# Mutating a nanobody against a gammaproteobacterial peptidoglycan-binding protein

A tryptophan stands out among the strand residues that form this site on a peptidoglycan-binding protein from Gammaproteobacteria. Leucines, valines and a methionine share the surface, along with a few charged side chains. All structures here are modeled, so read every effect on binding as a prediction.

Target sequence: MEGLIIDVPRGVTQIGALDVVTLNRGRRDGLLEGNVLAVIKTGETVRDRQTGEPLKIPDEAAGWLMVFRSYDRLSYGLVLKATRSLAVLDKVRNP

Starting nanobody (VHH): QVQLVESGGGLVQAGGSLRLSCAASGFTSDDLTTAWYRQAPGKEREWVAAIDGSSGATRYADSVKGRFTISRDNAKNTVYLQMNSLKPEDTAVYYCNVVDIIDVYEVYQYWGQGTQVTVSA

Predicted complex (target, then binder):
């Protein structure tokens, strides 16, 4: 399962433990209350100037969250831990 | 070996109080997030409350706000759920849950066996 954060708390400098985020995946995608997801910052693909070869910058974990309410096509997650800023359009997937 | 043991459930009249305990053993970290869930007969499991082991932050489901309080005793490695002003709709098996995050793809989730709470009208 792969999805995105589509809403985060307003007016905070950094999202931390037990803040709530909204995901664009839900029951139809197999997400149930208690499920844990990793939040991933996707690395860009850049081009090596010497070889012309595309190089993928690695993805990095930014945090983990636990789904506490799941609807058909969206869900709410509690942040368990954040090691980087969490933001709208960050990818979520099974750990 | 990791274990979570819930206790403190029972039969109580509406308006009454109970305190649930979740005793944890076998964990090496003391900054784990602990949550309470409940499941009534014929219903899906629902989240009730959570406490962050690092910051001490707490959060509650809307249905229990103002009535339930989650707390932690680090010396006993035990998380409590104080349930006040109990209602018949609080009747359920209550489970504690701990998530242990080791690495991006090394995440372990543990559940206790559950403790029954029954609230009579």
């Amino acid at each position: 399962m792969e999805g995105l954060i589509i809403d985060v708390p307003r007016g905070v400098t950094q999202i931390g433990a037990l803040d709530v985020v909204t995901l664009n995946r839900g029951r139809r995608d197999g997400l149930l209350e208690g499920n844990v997801l990793a939040v991933i910052k996707t690395g860009e693909t850049v081009r090596d100037r010497q070889t012309g070869e595309p190089l993928k910058i690695p993805d990095e974990a930014a945090g983990w969250l636990m789904v506490f309410r799941s609807y058909d096509r969206l869900s709410y997650g509690l942040v368990l831990k954040a090691t980087r800023s969490l933001a709208v359009l960050d990818k979520v997937r099974n750990p | 070996q990791v274990q979570l043991v819930e206790s403190g459930g029972g039969l109580v009249q509406a308006g009454g109080s109970l305190r649930l305990s979740c005793a944890a053993s076998g964990f090496t970290s003391d900054d784990l997030t602990t949550a309470w869930y409940r499941q009534a007969p014929g219903k899906e499991r629902e989240w009730v409350a959570a406490i962050d082991g690092s910051s001490g932050a707490t959060r509650y489901a809307d249905s229990v706000k103002g009535r339930f309080t989650i707390s932690r005793d680090n010396a006993k490695n035990t998380v409590y759920l104080q349930m006040n002003s109990l209602k018949p709709e609080d009747t359920a098996v209550y489970y504690c849950n701990v998530v242990d995050i080791i690495d991006v793809y090394e995440v372990y989730q543990y559940w206790g066996q559950g403790t029954q709470v029954t609230v009579s009208a």

Numbering is sequential along each chain and follows no antibody scheme. Mutations are always in the nanobody, and each variant is built on and compared with the parent, the best design so far.

At the start, framework residues Tyr37 and Trp47 lie against target Met66, Phe68 and Leu78, while Glu44 forms a salt bridge with target Arg27. CDR2 meets target Leu18, and CDR1 and CDR3 converge on target Leu80.

Variant 1. Val107Ala shortens a CDR3 side chain that rests on target Pro95. The mutation appears beneficial to predicted binding and is carried forward. Ala107 lies against target Trp64, whose contact with Ile101 disappears while a backbone hydrogen bond from Asp103 forms. Target Lys81 gains a salt bridge with Asp31 and a contact with Ile101. The smaller side chain may let CDR3 settle differently around the tryptophan.

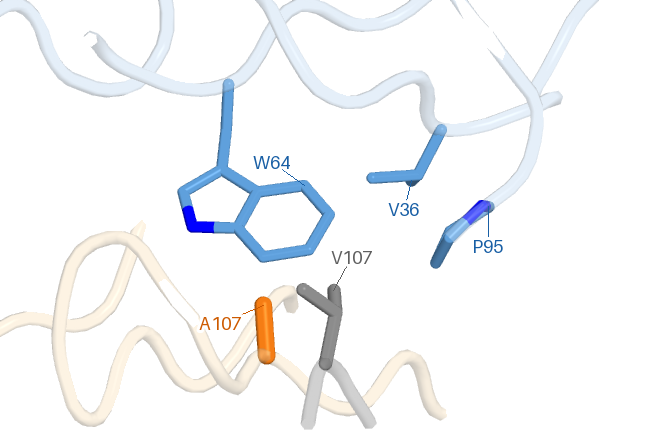
Val107Ala with target Val36, Trp64 and Pro95, showing the old side chain in gray, the new one in orange and target residues in blue. The close-ups each come from a single predicted structure, whose polar contacts are dashed; only those that persist from model to model count as bonds in the text.

Variant 2. Ala57Phe + Arg59Lys alters CDR2. Ala57 grazes target Ala17 and Leu18, whereas Arg59 lies across target Leu18, Val20 and Leu78, hydrogen-bonds to the Leu18 backbone and pairs with target Asp19. The computed result is parity with the parent, which stays. Phe57 remains peripheral, and Lys59 keeps the nonpolar contacts but neither polar one. A long, positive side chain may be enough at position 59 in this setting.

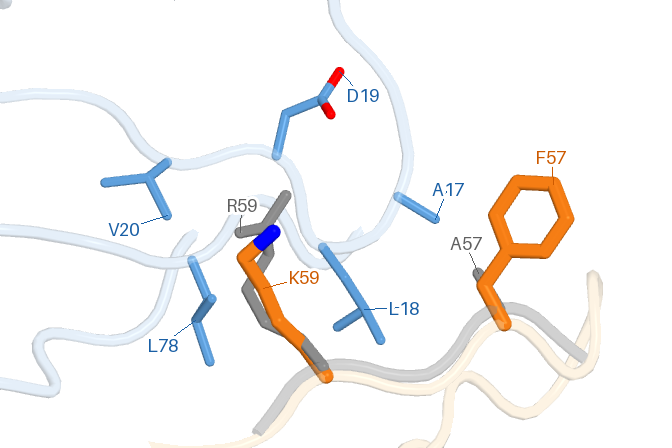
Ala57Phe + Arg59Lys with target Ala17, Leu18, Asp19, Val20 and Leu78.

Variant 3. Ile101Gln + Tyr105Gly replaces two CDR3 residues, the first touching target Leu80 and Lys81 and the second target Ala61. Predicted binding worsens sharply, and the pair is dropped. The variant cannot be placed reliably on the target, so its contacts are unknown. A polar amide beside a leucine and a more flexible loop are both plausible costs.

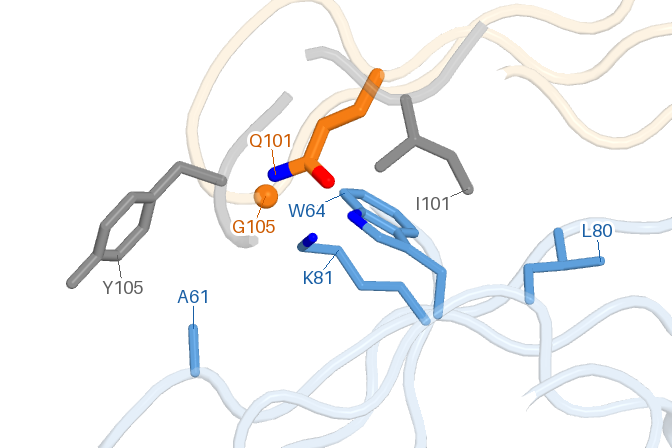
Ile101Gln + Tyr105Gly laid onto the parent's pose, with target Ala61, Trp64, Leu80 and Lys81.

Variant 4. Thr33Phe + Gln109Trp introduces two aromatic rings. Thr33 in CDR1 touches target Leu80, and Gln109 in CDR3 touches target Val36 and hydrogen-bonds to the target Gly34 backbone. The pair appears detrimental to modeled binding and is not kept. Phe33 reaches target Leu18 and Met66 as well, and Trp109 reaches target Pro95, but the hydrogen bond and the Asp31 salt bridge are gone. The extra bulk may not repay those polar losses.

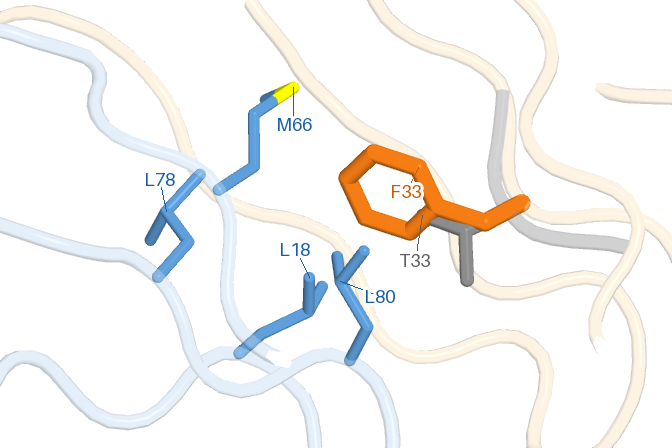
Thr33Phe with target Leu18, Met66, Leu78 and Leu80.

Variant 5. Ala57Leu enlarges the CDR2 residue that skims target Ala17 and Leu18. The predicted result is about level with the parent, which is retained. Like phenylalanine, leucine hardly engages the target here, suggesting that this position offers little surface to bury.

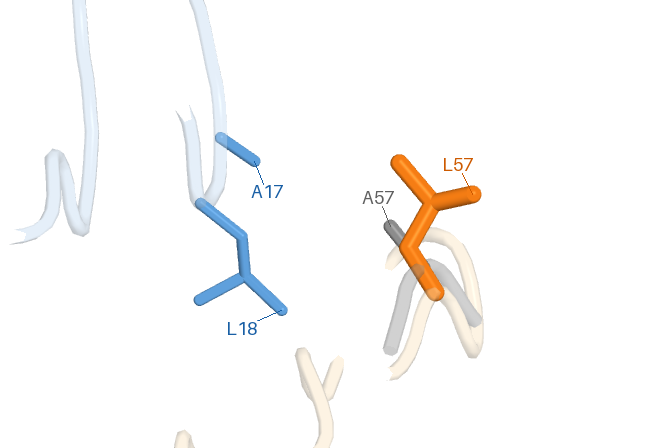
Ala57Leu with target Ala17 and Leu18.

Variant 6. Thr33Val + Ala57Leu combines that peripheral mutation with a change to the threonine on target Leu80. Predicted binding improves, and this variant becomes the parent. Val33 keeps the Leu80 contact, and Tyr37 gains a hydrogen bond to the target Val67 backbone. Because Ala57Leu alone makes little difference, Thr33Val is the likely source of the gain. Valine has threonine's shape with a methyl in place of the hydroxyl, which should suit a leucine neighbor without adding bulk.

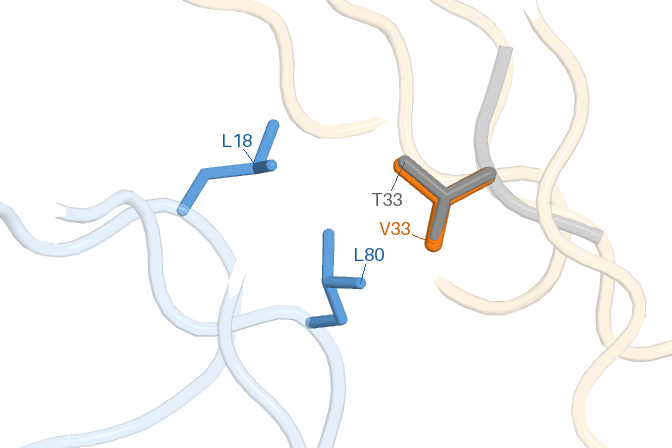
Thr33Val with target Leu18 and Leu80.

Variant 7. Thr34Val makes the same exchange at the next CDR1 position, which has no consistent contact with the target. It appears inconsequential for predicted binding and is left out. Val34 makes no lasting contact either, although Val104 now touches target Ala62. Replacing a hydroxyl probably helps only where it faces a nonpolar partner.

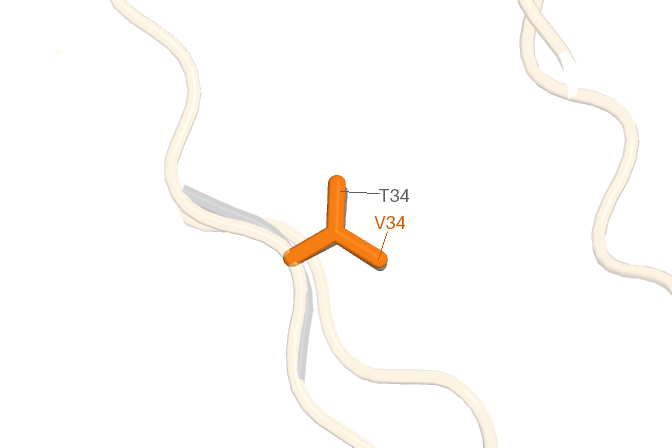
Thr34Val, with no target residue near enough to draw.

Variant 8. Arg59Asp + Asp103Tyr changes the CDR2 arginine spanning target Leu18, Val20 and Leu78, and the CDR3 aspartate whose backbone bonds to target Trp64. The computed result is a large loss, so the parent stands. Both new residues only brush these partners, and their hydrogen bonds are gone. Aspartate is probably too short to cover the nonpolar patch, and it brings negative charge near target Asp19, but Tyr103 may share the blame.

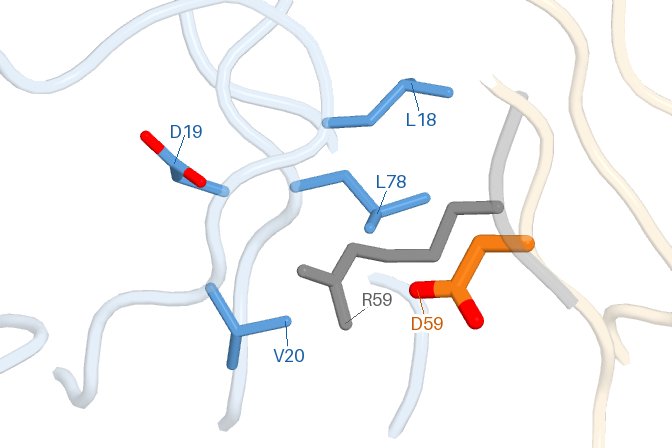
Arg59Asp with target Leu18, Asp19, Val20 and Leu78.

Variant 9. Asp52Gly + Arg59Asp replaces two CDR2 side chains that both lean on target Leu18. Modeled binding falls steeply, and neither mutation is kept. No dependable binding pose emerges. A second large loss involving Asp59 adds to the suspicion against it, although removing the Asp52 side chain could also uncover the leucine.

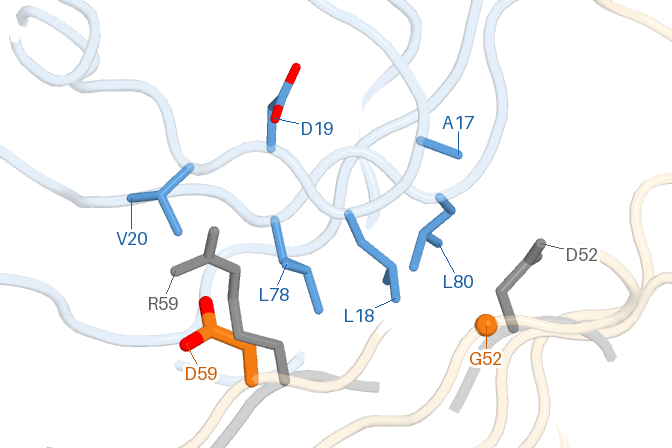
Asp52Gly + Arg59Asp with target Ala17, Leu18, Asp19, Val20, Leu78 and Leu80.

Variant 10. Asp52Asn + Asp103Glu makes conservative changes to the aspartates at target Leu18 and Trp64, respectively. The pair appears strongly detrimental to predicted binding and is discarded. Asn52 still touches Leu18, but Glu103 scarcely meets Trp64. The backbone hydrogen bond passes to Val104, which loses its contact with target Lys81. A shifted CDR3 or the lost charge at position 52 could contribute, though the contacts do not explain so large a drop.

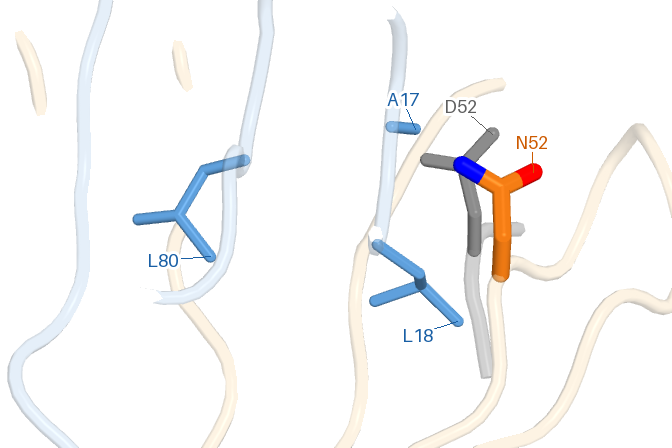
Asp52Asn with target Ala17, Leu18 and Leu80.

Variant 11. Thr58Ile + Ile101Met changes a CDR2 residue at the fringe of target Leu18 and the CDR3 isoleucine on target Leu80 and Lys81. The prediction is a large loss relative to the parent, which remains. Ile58 stays at the fringe. Met101 keeps both contacts and adds target Trp64, while Val104 leaves Lys81. Flexible methionine may support the loop less well than branched isoleucine, though an effect of Ile58 cannot be excluded.

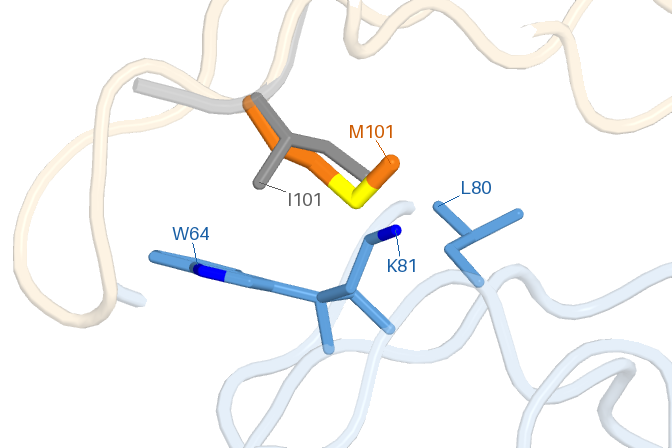
Ile101Met with target Trp64, Leu80 and Lys81.

Variant 12. Ile101Leu + Asp103Gly changes CDR3 where it meets target Leu80 and Lys81 and bonds to target Trp64. Predicted binding worsens, and the variant is set aside. Leu101 adds a Trp64 contact, but Gly103 lacks the hydrogen bond, Val104 leaves Lys81 and Tyr105 leaves target Ala61. Glycine has the backbone atoms that bond needs, so its loss suggests a change in loop shape, which either mutation could cause.

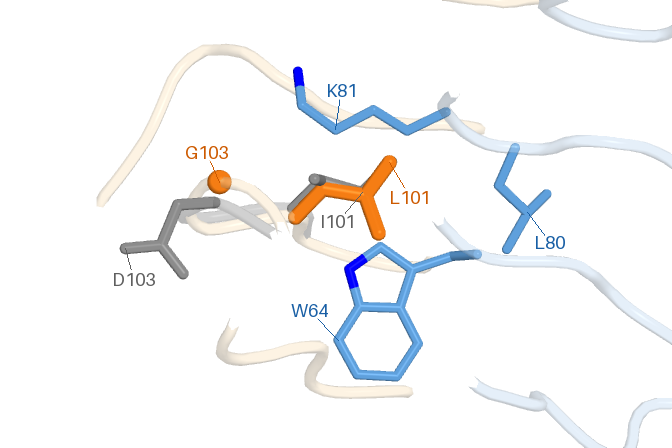
Ile101Leu + Asp103Gly with target Trp64, Leu80 and Lys81.

Variant 13. Ala50Ser + Arg59Lys alters a CDR2 alanine in faint contact with target Leu18 and Leu78, along with the arginine covering those leucines and target Val20. The pair appears very detrimental to computed binding and is not adopted. Ser50 sits loosely beside the leucines and target Met66, while Lys59 loses Val20 and the hydrogen bond to Leu18. Since lysine is tolerated in variant 2, a hydroxyl in nonpolar surroundings is the likelier problem, although the parent and the accompanying mutation differ.

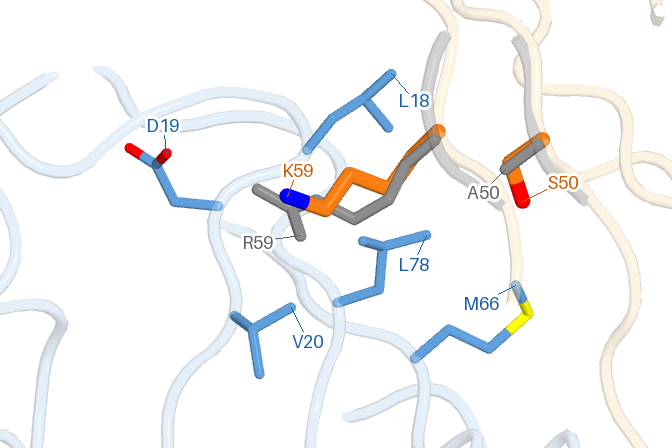
Ala50Ser + Arg59Lys with target Leu18, Asp19, Val20, Met66 and Leu78.

Variant 14. Thr58Tyr + Ile101Trp places aromatics at the CDR2 position skirting target Leu18 and the CDR3 position on target Leu80 and Lys81. The modeled result falls far below the parent, which is kept. Tyr58 hardly touches the target. Trp101 meets target Trp64, Lys81 and Thr83 but misses Leu80, and the hydrogen bonds from Asp103 and Tyr37 vanish. The ring may be too large for the space isoleucine fills, though Tyr58 is not tested separately.

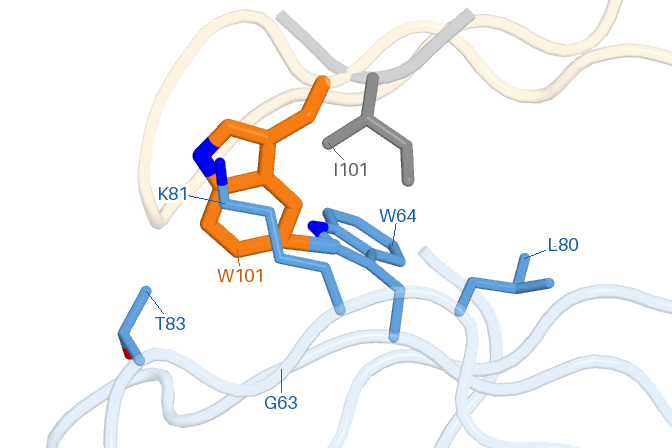
Ile101Trp with target Gly63, Trp64, Leu80, Lys81 and Thr83.

Variant 15. Asp52Arg + Tyr105Asn reverses the charge of the CDR2 residue on target Leu18 and removes the CDR3 ring on target Ala61. Predicted binding worsens greatly, and the pair is dropped. The model finds no convincing placement for this variant. Arginine may crowd the leucine, or the loop may need its tyrosine, as variant 3 also hints.

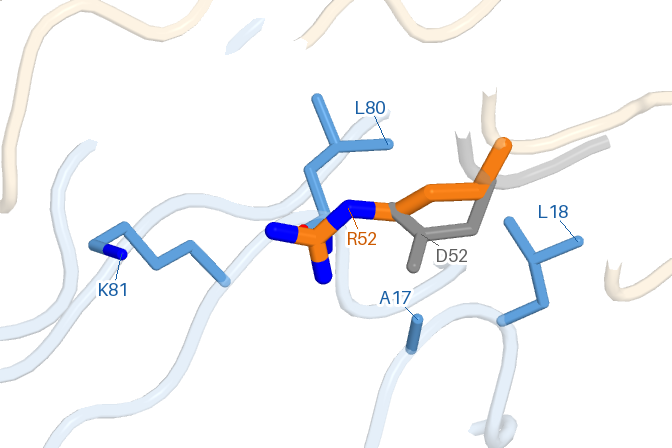
Asp52Arg with target Ala17, Leu18, Leu80 and Lys81.

Variant 16. Asp100Glu + Tyr108His changes two CDR3 residues that make no persistent target contact. The pair appears beneficial to predicted binding and is carried forward. Neither new side chain engages the target steadily, so the contacts do not explain the gain. An indirect effect on loop shape is possible, from either mutation or both.

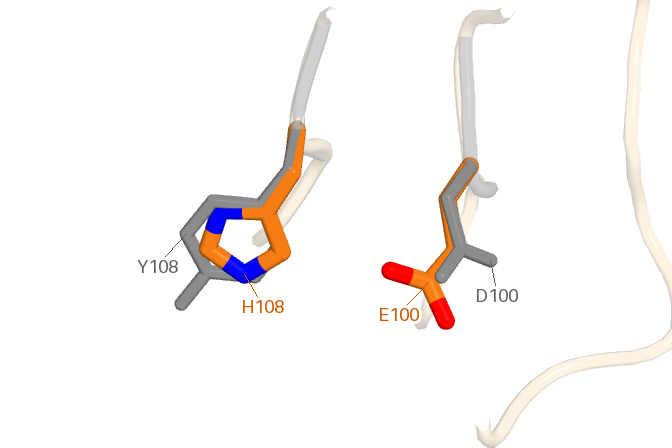
Asp100Glu + Tyr108His, with no target residue close enough to show.

The best design overall is variant 16, which carries Thr33Val + Ala57Leu + Asp100Glu + Val107Ala + Tyr108His. It is predicted to bind far better than the starting nanobody, and its interface is modeled with confidence.

Final nanobody: QVQLVESGGGLVQAGGSLRLSCAASGFTSDDLVTAWYRQAPGKEREWVAAIDGSSGLTRYADSVKGRFTISRDNAKNTVYLQMNSLKPEDTAVYYCNVVEIIDVYEAHQYWGQGTQVTVSA

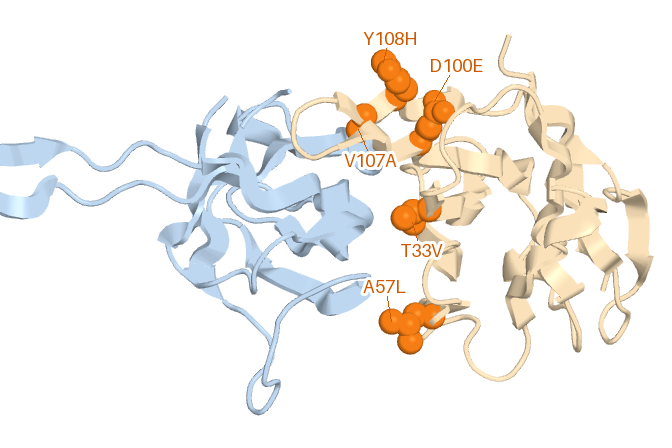
The whole final complex, with the target in pale blue, the nanobody in pale orange and side chains that differ from the start as orange spheres.

Against this target, the predictions favor compact nonpolar side chains around target Leu80 and Trp64: valine at nanobody position 33, isoleucine at 101 and alanine at 107. Val99 also covers Leu80, Val104 and Tyr105 meet target Ala61, and the Asp103 backbone bonds to Trp64. Near target Leu18 and Val20, they favor keeping Ala50, Asp52 and a long, positive side chain at 59, with arginine the safer choice.

The favored design also retains Tyr37 and Trp47 on target Met66, Phe68 and Leu78, the Gln109 hydrogen bond to target Gly34, and salt bridges from Asp31 to target Lys81 and from Glu44 to target Arg27. Position 57 tolerates larger nonpolar residues, and Glu100 and His108 are favored as a pair. The predictions argue against large aromatics at 33, 101 and 109, a hydroxyl at 50, an acid at 59, and replacing Asp52, Ile101, Asp103 or Tyr105, although each of these cautions rests on paired mutations.